# Mutating a nanobody against a STAS domain-containing protein

The target is a STAS domain-containing protein from Micromonosporaceae.

Target sequence: MTTRELRRVALDGELTIMTAAESKERLLTALPGSGGLRVDLAGVEEIDTAGLQVLLLTRREAESMSLPFELTAPAPGVAAVLALAGLTTAEEQ

Starting nanobody, numbered sequentially along the chain: QVQLQESGGGLVQPGGSLRLSCAASGFTSGFQSMGWFRQAPGKEREFVAASFWGSGLTNYADSVKGRFTISTDNAKNTVYLQMNSLNSGDTAVYYCAARETVLAAFEPPEKWDYWGQGTQVTVSS

A model of the two together, with the target as the first chain:
């Protein structure tokens, strides 16, 4: 009975249509074998609808695996967009 | 393809008010940043205010905080800048700017893709 820790993935720069495929690959490949995913958004400088869909898709995939999915440290504008999409953020620990 | 057109500039006495408008067209994204910059003679273009489409969040340069208010009319793709308590330091050409993302770092002019032609605001005693 081993409790795995959340796997931390830091995103930085653009989270947009220009980077969506790369970001999706990084997040989805980090889920298997983990105790869940903590995505650090402190380095995200901009987001568009495609970037938002990557986060929503990753949350759905984590839920299908019964794994937690956390978002941390978004800048205020990014946090506001996440809230509109129903994505909650966690306090940094 | 994104086009921005400012209006509402003019001559005003110190302590007066003006409301600038920026009509936008040609956006293809559901989320964007819109903002106002200004450039006084001999100075670099500086950030004034930003609004993030769809979120209601606004940000202001310290020099205008409490005096200026940015707002949007989503149905008209228009952003406004209400400028109150104007002083001579507010004299500048005011530019509307846009980026088809939600920006976390919005103060540098180089982060913005689209610009209007500018509208002159002159505050004179």

All structures and binding outcomes here are computational predictions, and none has been measured in an experiment.

## Mutant 1: leucine 103 to phenylalanine

Changing leucine 103 to phenylalanine in the binder's CDR3 loop sends computed binding far below that of the starting design, which serves as the reference. Leu103 rests against the target's Glu46, whereas the mutant cannot be placed on the target with confidence. A rigid aromatic ring may fit poorly beside this target loop.

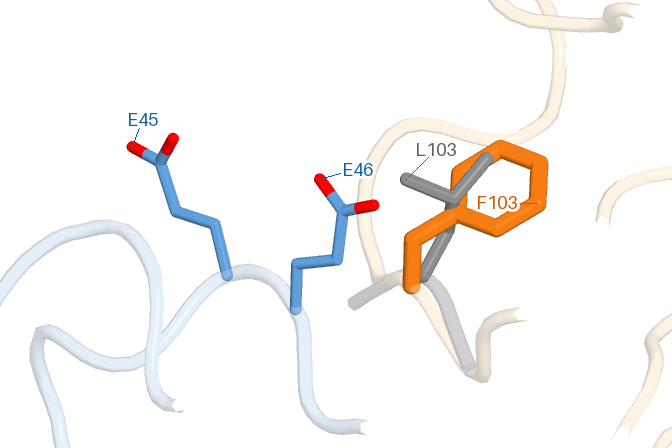
Leucine 103 to phenylalanine, with the old side chain in gray, the new one in orange, and target Glu45 and Glu46 in blue. Each close-up shows one of several predicted models, with close polar atoms joined by dashes; the text counts only contacts that most of the models share.

## Mutant 2: leucine 103 to proline

Leucine 103 to proline is predicted to be neutral, and the reference stays. Pro103 only grazes target Glu45, Glu46 and Gly77, but the binder shifts and brings its Trp53 against target Asp48, Thr49 and Val81. This new packing may offset the looser contact with Glu46.

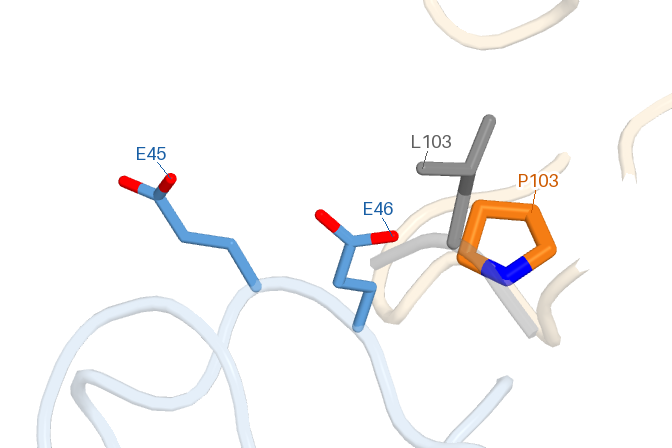
Leucine 103 to proline, beside target Glu45 and Glu46.

## Mutant 3: threonine 101 to isoleucine

Predicted affinity falls sharply on mutating threonine 101 to isoleucine in CDR3. Thr101 lies against target Glu46 and hydrogen-bonds to it, while the mutant has no reliable pose. Isoleucine keeps threonine's branched shape but lacks its hydroxyl, which suggests that the polar group matters next to the carboxylate.

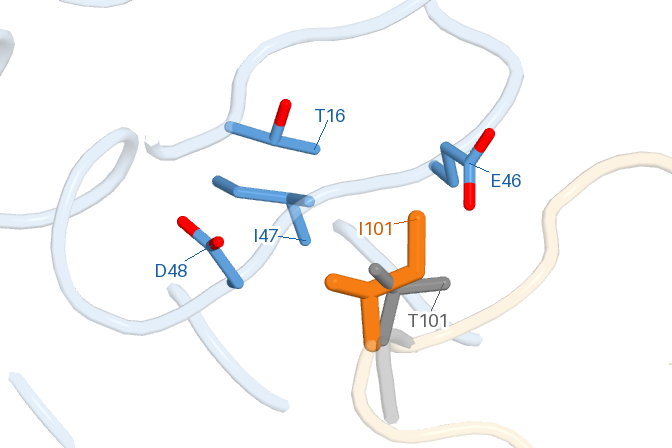
Threonine 101 to isoleucine, overlaid on the reference pose with target Thr16, Glu46, Ile47 and Asp48.

## Mutant 4: leucine 103 to serine

The mutation of leucine 103 to serine is predicted to be strongly deleterious. The binder's placement becomes uncertain, so new contacts cannot be assigned. Small, polar serine probably cannot cover target Glu46 as leucine does.

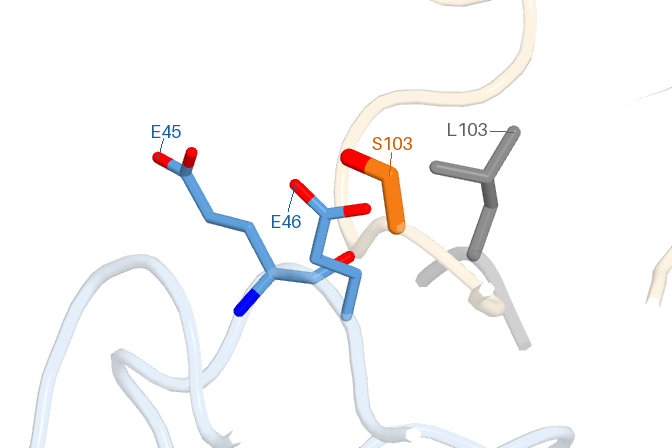
Leucine 103 to serine, overlaid on the reference pose with target Glu45 and Glu46.

## Mutant 5: leucine 103 to histidine

With leucine 103 changed to histidine, the binder underperforms in silico by a wide margin. Histidine could in principle hydrogen-bond to a glutamate, yet no dependable arrangement replaces leucine's contact with target Glu46. As with phenylalanine, a flat ring seems ill suited to this spot.

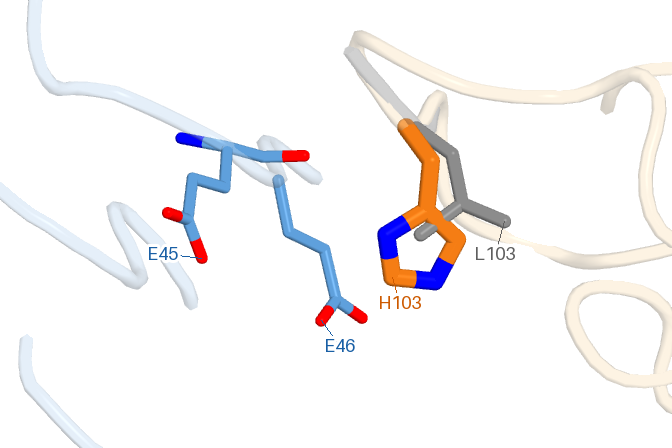
Leucine 103 to histidine, near target Glu45 and Glu46.

## Mutant 6: threonine 101 to tyrosine

Threonine 101 to tyrosine takes computed binding down steeply. No trustworthy pose emerges. Tyrosine has a hydroxyl, but carries it at the end of a large ring, probably too far out to reproduce threonine's hydrogen bond to target Glu46.

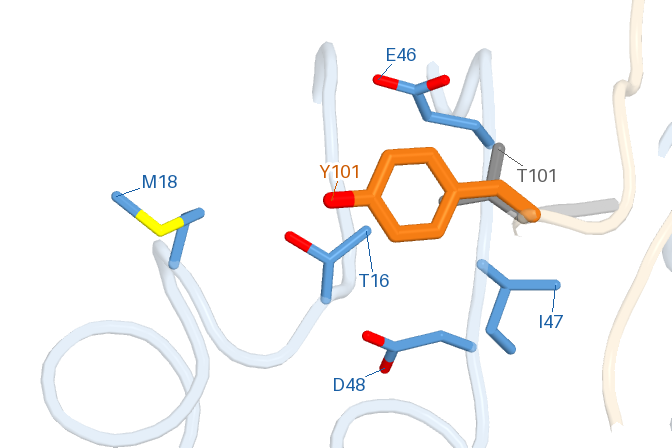
Threonine 101 to tyrosine, with target Thr16, Met18, Glu46, Ile47 and Asp48.

## Mutant 7: arginine 99 to histidine

Mutating arginine 99 to histidine in CDR3 is predicted to be very harmful. Arg99 forms a salt bridge with target Glu46, and the mutant complex is poorly defined. Histidine is shorter and mostly uncharged at neutral pH, so it likely lacks both the reach and the charge for that pairing.

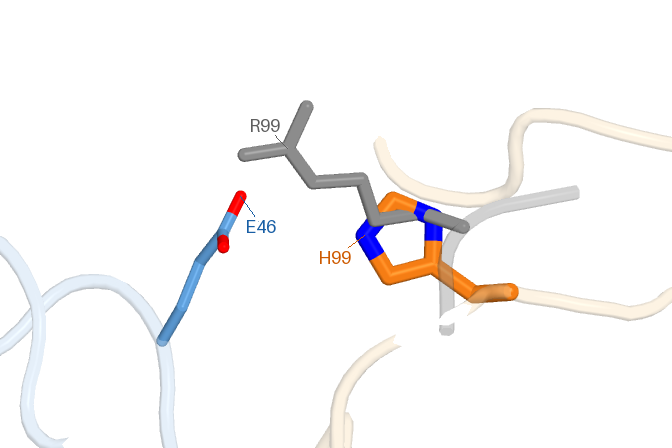
Arginine 99 to histidine, next to target Glu46.

## Mutant 8: alanine 104 to serine

Alanine 104 to serine, also in CDR3, brings a large fall in predicted affinity. Ala104 sits against target Glu45, and their backbones share a hydrogen bond. The mutant finds no convincing pose. Serine could make the same backbone bond, so the difficulty may lie in fitting a hydroxyl where the chains run so close.

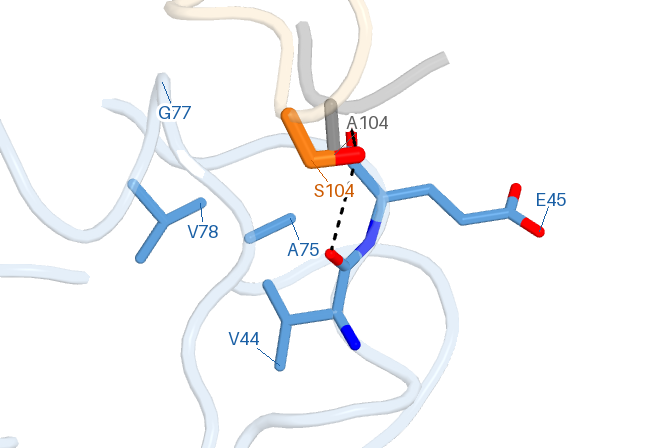
Alanine 104 to serine, among target Val44, Glu45, Ala75, Gly77 and Val78.

## Mutant 9: threonine 101 to alanine

Computed binding goes down with threonine 101 to alanine. The hydrogen bond to target Glu46 disappears, and Ala101 merely brushes that residue and its neighbors Ile47 and Asp48. The binder's Val102 also stops packing against target Ile47. The cost is smaller than for isoleucine or tyrosine, perhaps because alanine removes the bond without adding bulk.

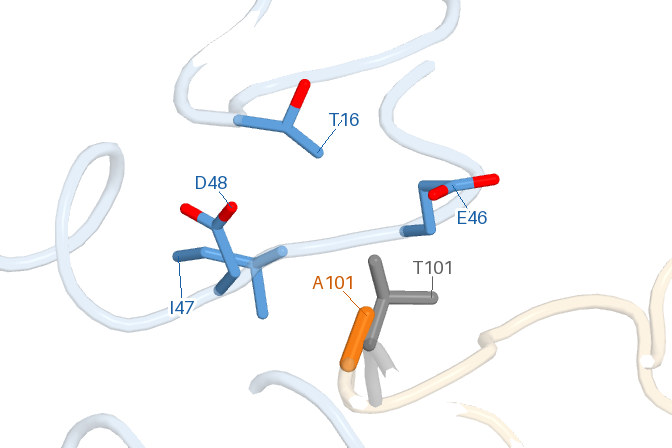
Threonine 101 to alanine, with target Thr16, Glu46, Ile47 and Asp48.

## Mutant 10: serine 55 to glycine

In the binder's CDR2 loop, serine 55 to glycine is predicted to be highly deleterious. Ser55 makes only glancing contact with target Ala80 and Leu84, which does not explain why the mutant lacks a reliable pose. Glycine's flexibility might unsettle the loop.

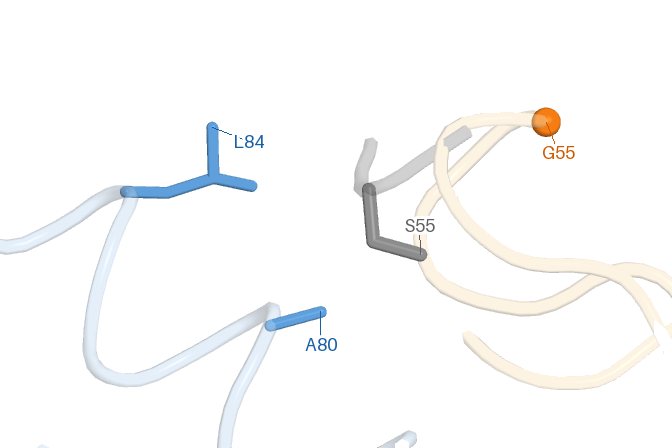
Serine 55 to glycine, overlaid on the reference pose with target Ala80 and Leu84.

## Mutant 11: serine 55 to tryptophan

Changing serine 55 to tryptophan gives a mutant that greatly underperforms in silico. A large hydrophobic side chain could conceivably build on the light contact with target Ala80 and Leu84, but the binder's position is left in doubt. Taken with glycine, this hints that serine suits the shape of the loop itself.

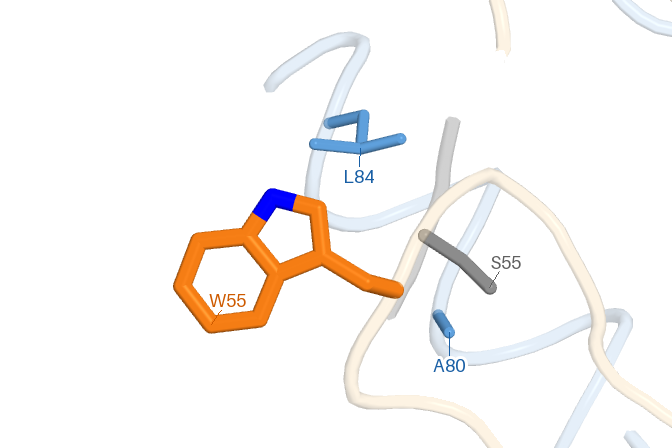
Serine 55 to tryptophan, overlaid on the reference pose with target Ala80 and Leu84.

## Mutant 12: lysine 111 to asparagine

Predicted affinity falls when CDR3's lysine 111 is mutated to asparagine. Lys111 makes a salt bridge with target Glu45, and the mutant cannot be positioned reliably. A short, neutral amide cannot supply that charge pairing, which plausibly accounts for the loss.

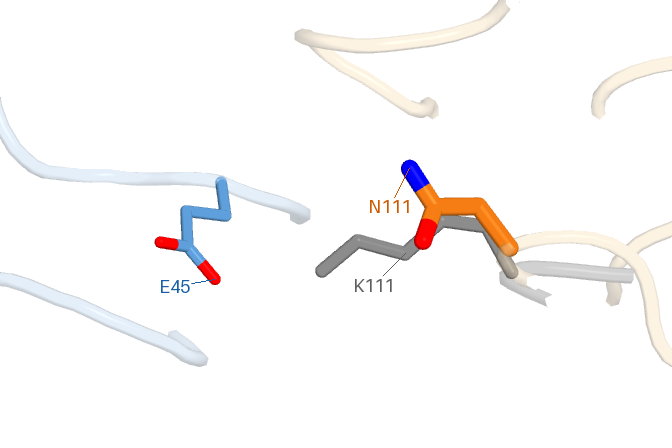
Lysine 111 to asparagine, beside target Glu45.

## Mutant 13: threonine 101 to leucine

Threonine 101 to leucine is predicted to be severely harmful. As with isoleucine, no credible complex results. Leucine's side chain cannot hydrogen-bond to target Glu46 and may crowd it, in keeping with a preference for a small, polar residue here.

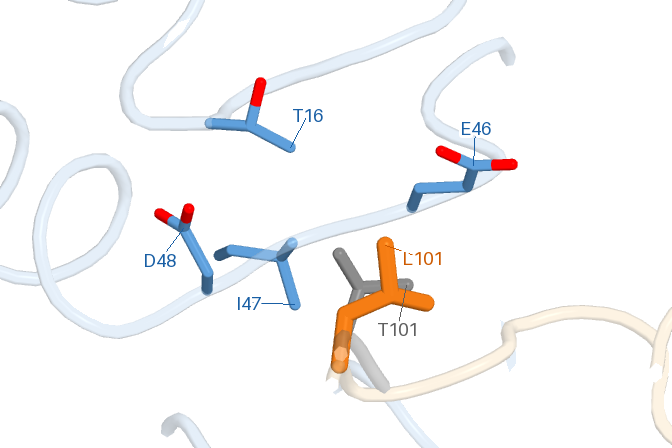
Threonine 101 to leucine, with target Thr16, Glu46, Ile47 and Asp48.

## Mutant 14: phenylalanine 52 to isoleucine

Mutating phenylalanine 52 to isoleucine in CDR2 sends computed binding sharply up, and this mutant becomes the reference. Phe52 lies against Gly77 in a target helix, whereas Ile52 only skims Gly77 and Val81. Meanwhile Phe31, in the binder's CDR1, gains packing against target Leu84. The contacts of Ile52 alone do not explain the gain, but a smaller side chain may let the surrounding hydrophobic surface settle better onto the helix.

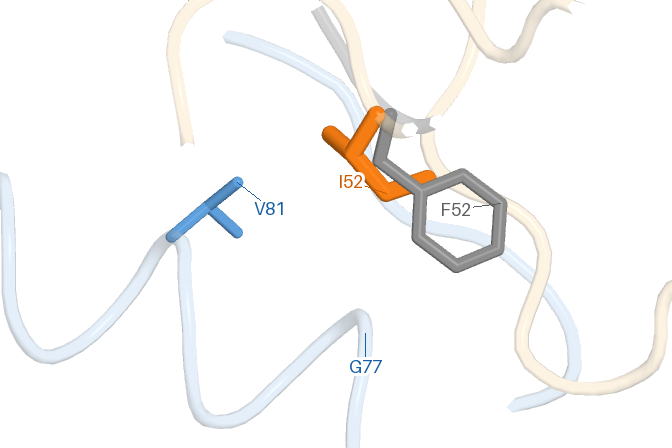
Phenylalanine 52 to isoleucine, near target Gly77 and Val81.

## Mutant 15: isoleucine 52 to alanine

Isoleucine 52 to alanine drops predicted affinity far below that of the new reference. Ala52 has no lasting contact with the target, and the binder moves. Its Phe31 leaves target Leu52, Val81 and Leu84, while its Trp53 takes over against Leu52 and Val81. Binder position 52 thus appears to need intermediate bulk, with isoleucine helping to hold Phe31 in place.

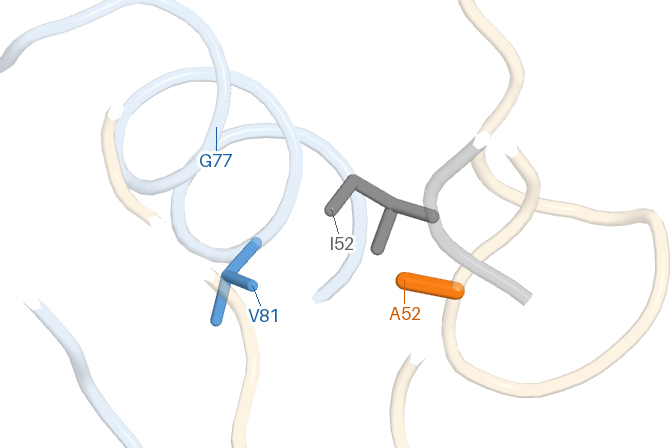
Isoleucine 52 to alanine, near target Gly77 and Val81.

## Mutant 16: leucine 103 to phenylalanine, with Ile52

In the reference carrying Ile52, leucine 103 to phenylalanine is again predicted to be strongly deleterious. Leu103 now has only slight contact with target Glu45 and Glu46, yet the mutant's pose is unreliable. Lost packing hardly explains this, so the ring may instead disturb the shape of CDR3.

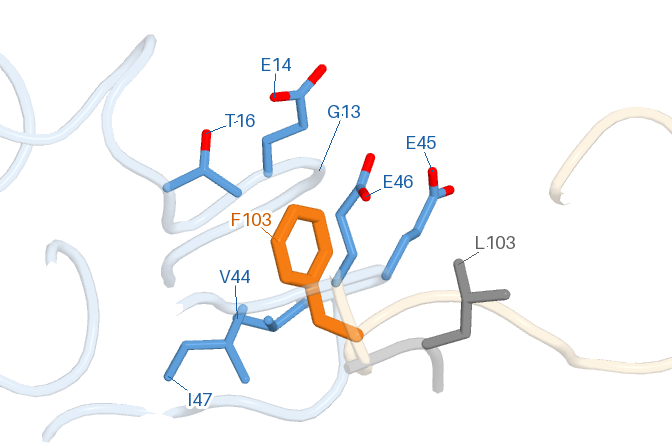
Leucine 103 to phenylalanine, overlaid on the reference pose with target residues including Val44, Glu45, Glu46 and Ile47.

## Mutant 17: leucine 103 to proline, with Ile52

Leucine 103 to proline heavily underperforms the Ile52 reference in silico. Leucine's light contact with target Glu45 and Glu46 gives way to an uncertain placement. The same mutation is neutral in the starting design, where the binder shifts, and that alternative fit may be unavailable with Ile52. Tolerance in one background need not carry over to another.

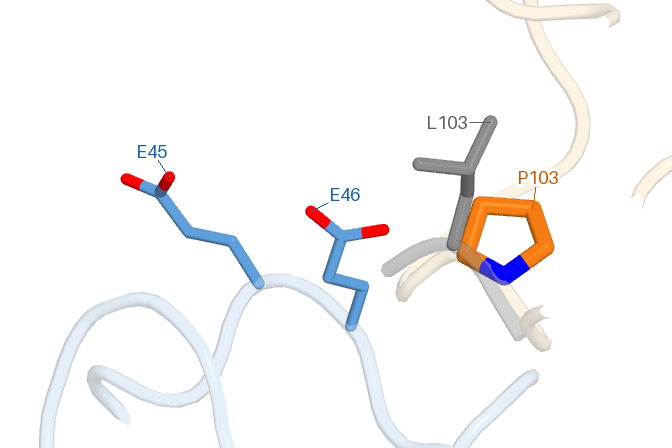
Leucine 103 to proline, with target Glu45 and Glu46.

## Mutant 18: leucine 57 to tyrosine

Leucine 57 to tyrosine in CDR2 is predicted to be beneficial, and it joins Ile52 in the reference. Tyr57 rests on the same target residues as Leu57, namely Pro76, Gly77 and Ala80, while the binder's Val102 loses its packing against Gly77. With no new partner to explain the gain, one possibility is that a broad ring covers these small helix residues better.

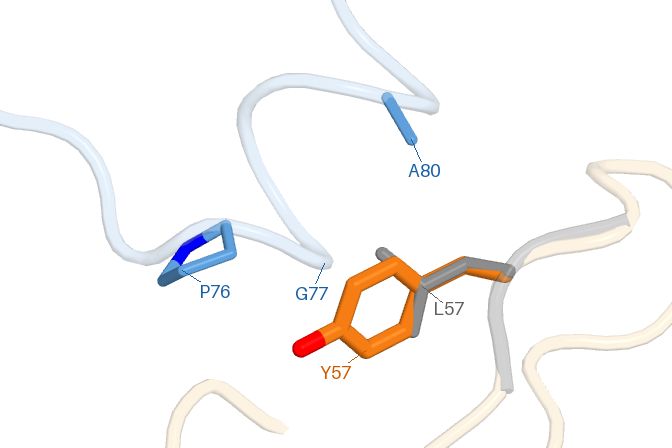
Leucine 57 to tyrosine, beside target Pro76, Gly77 and Ala80.

## Mutant 19: tyrosine 57 to arginine

Computed binding goes down a long way with tyrosine 57 to arginine, so the reference keeps Tyr57. Arg57 scarcely reaches target Pro76, Gly77 and Ala80, where the ring packs closely. This nonpolar patch offers no countercharge, and it seems to prefer leucine or tyrosine to a flexible, charged chain.

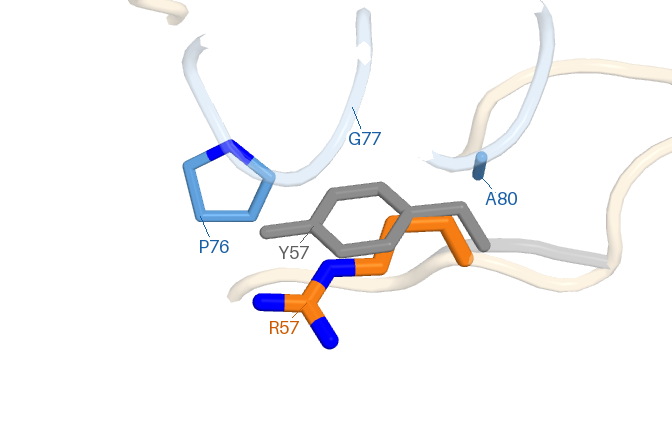
Tyrosine 57 to arginine, beside target Pro76, Gly77 and Ala80.

## The final design

The best design is mutant 18, which combines phenylalanine 52 to isoleucine with leucine 57 to tyrosine. It far outperforms the starting nanobody in silico, and its interface is predicted with confidence.

Final sequence: QVQLQESGGGLVQPGGSLRLSCAASGFTSGFQSMGWFRQAPGKEREFVAASIWGSGYTNYADSVKGRFTISTDNAKNTVYLQMNSLNSGDTAVYYCAARETVLAAFEPPEKWDYWGQGTQVTVSS

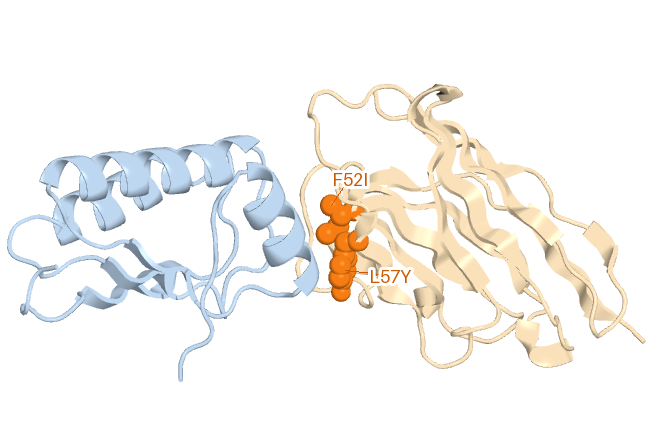
The final complex, with the target in pale blue, the binder in pale orange, and the binder's Ile52 and Tyr57 side chains as orange spheres.

## What this target wants from a binder

At the target's acidic loop, the predictions favor positive charge and closely fitted hydrogen bonds from CDR3. The binder's Arg99 and Lys111 form salt bridges with target Glu46 and Glu45, respectively, and its small, polar Thr101 hydrogen-bonds to Glu46. Binder Val102 and Ala104 pair backbone to backbone with target Ile47 and Glu45. Leucine remains the safest choice tried at binder position 103, despite its modest contact.

On the target's helices, the predictions favor hydrophobic side chains of matched size. The binder's Phe31 covers target Leu52, Val81 and Leu84, and its Val102 reaches target Val78 and Val81, although neither binder position is tested by mutation. Binder position 52 does best with medium-sized isoleucine, which lies against target Gly77 in the final design. Position 57 does best with a tyrosine ring over target Pro76, Gly77 and Ala80.

In the binder, the predictions argue against removing the charge at 99 or 111, replacing Thr101, adding a hydroxyl at 104, or putting an aromatic ring or serine at 103. Proline at 103 is also disfavored once Ile52 is present, as are glycine or tryptophan at 55, alanine at 52 and arginine at 57.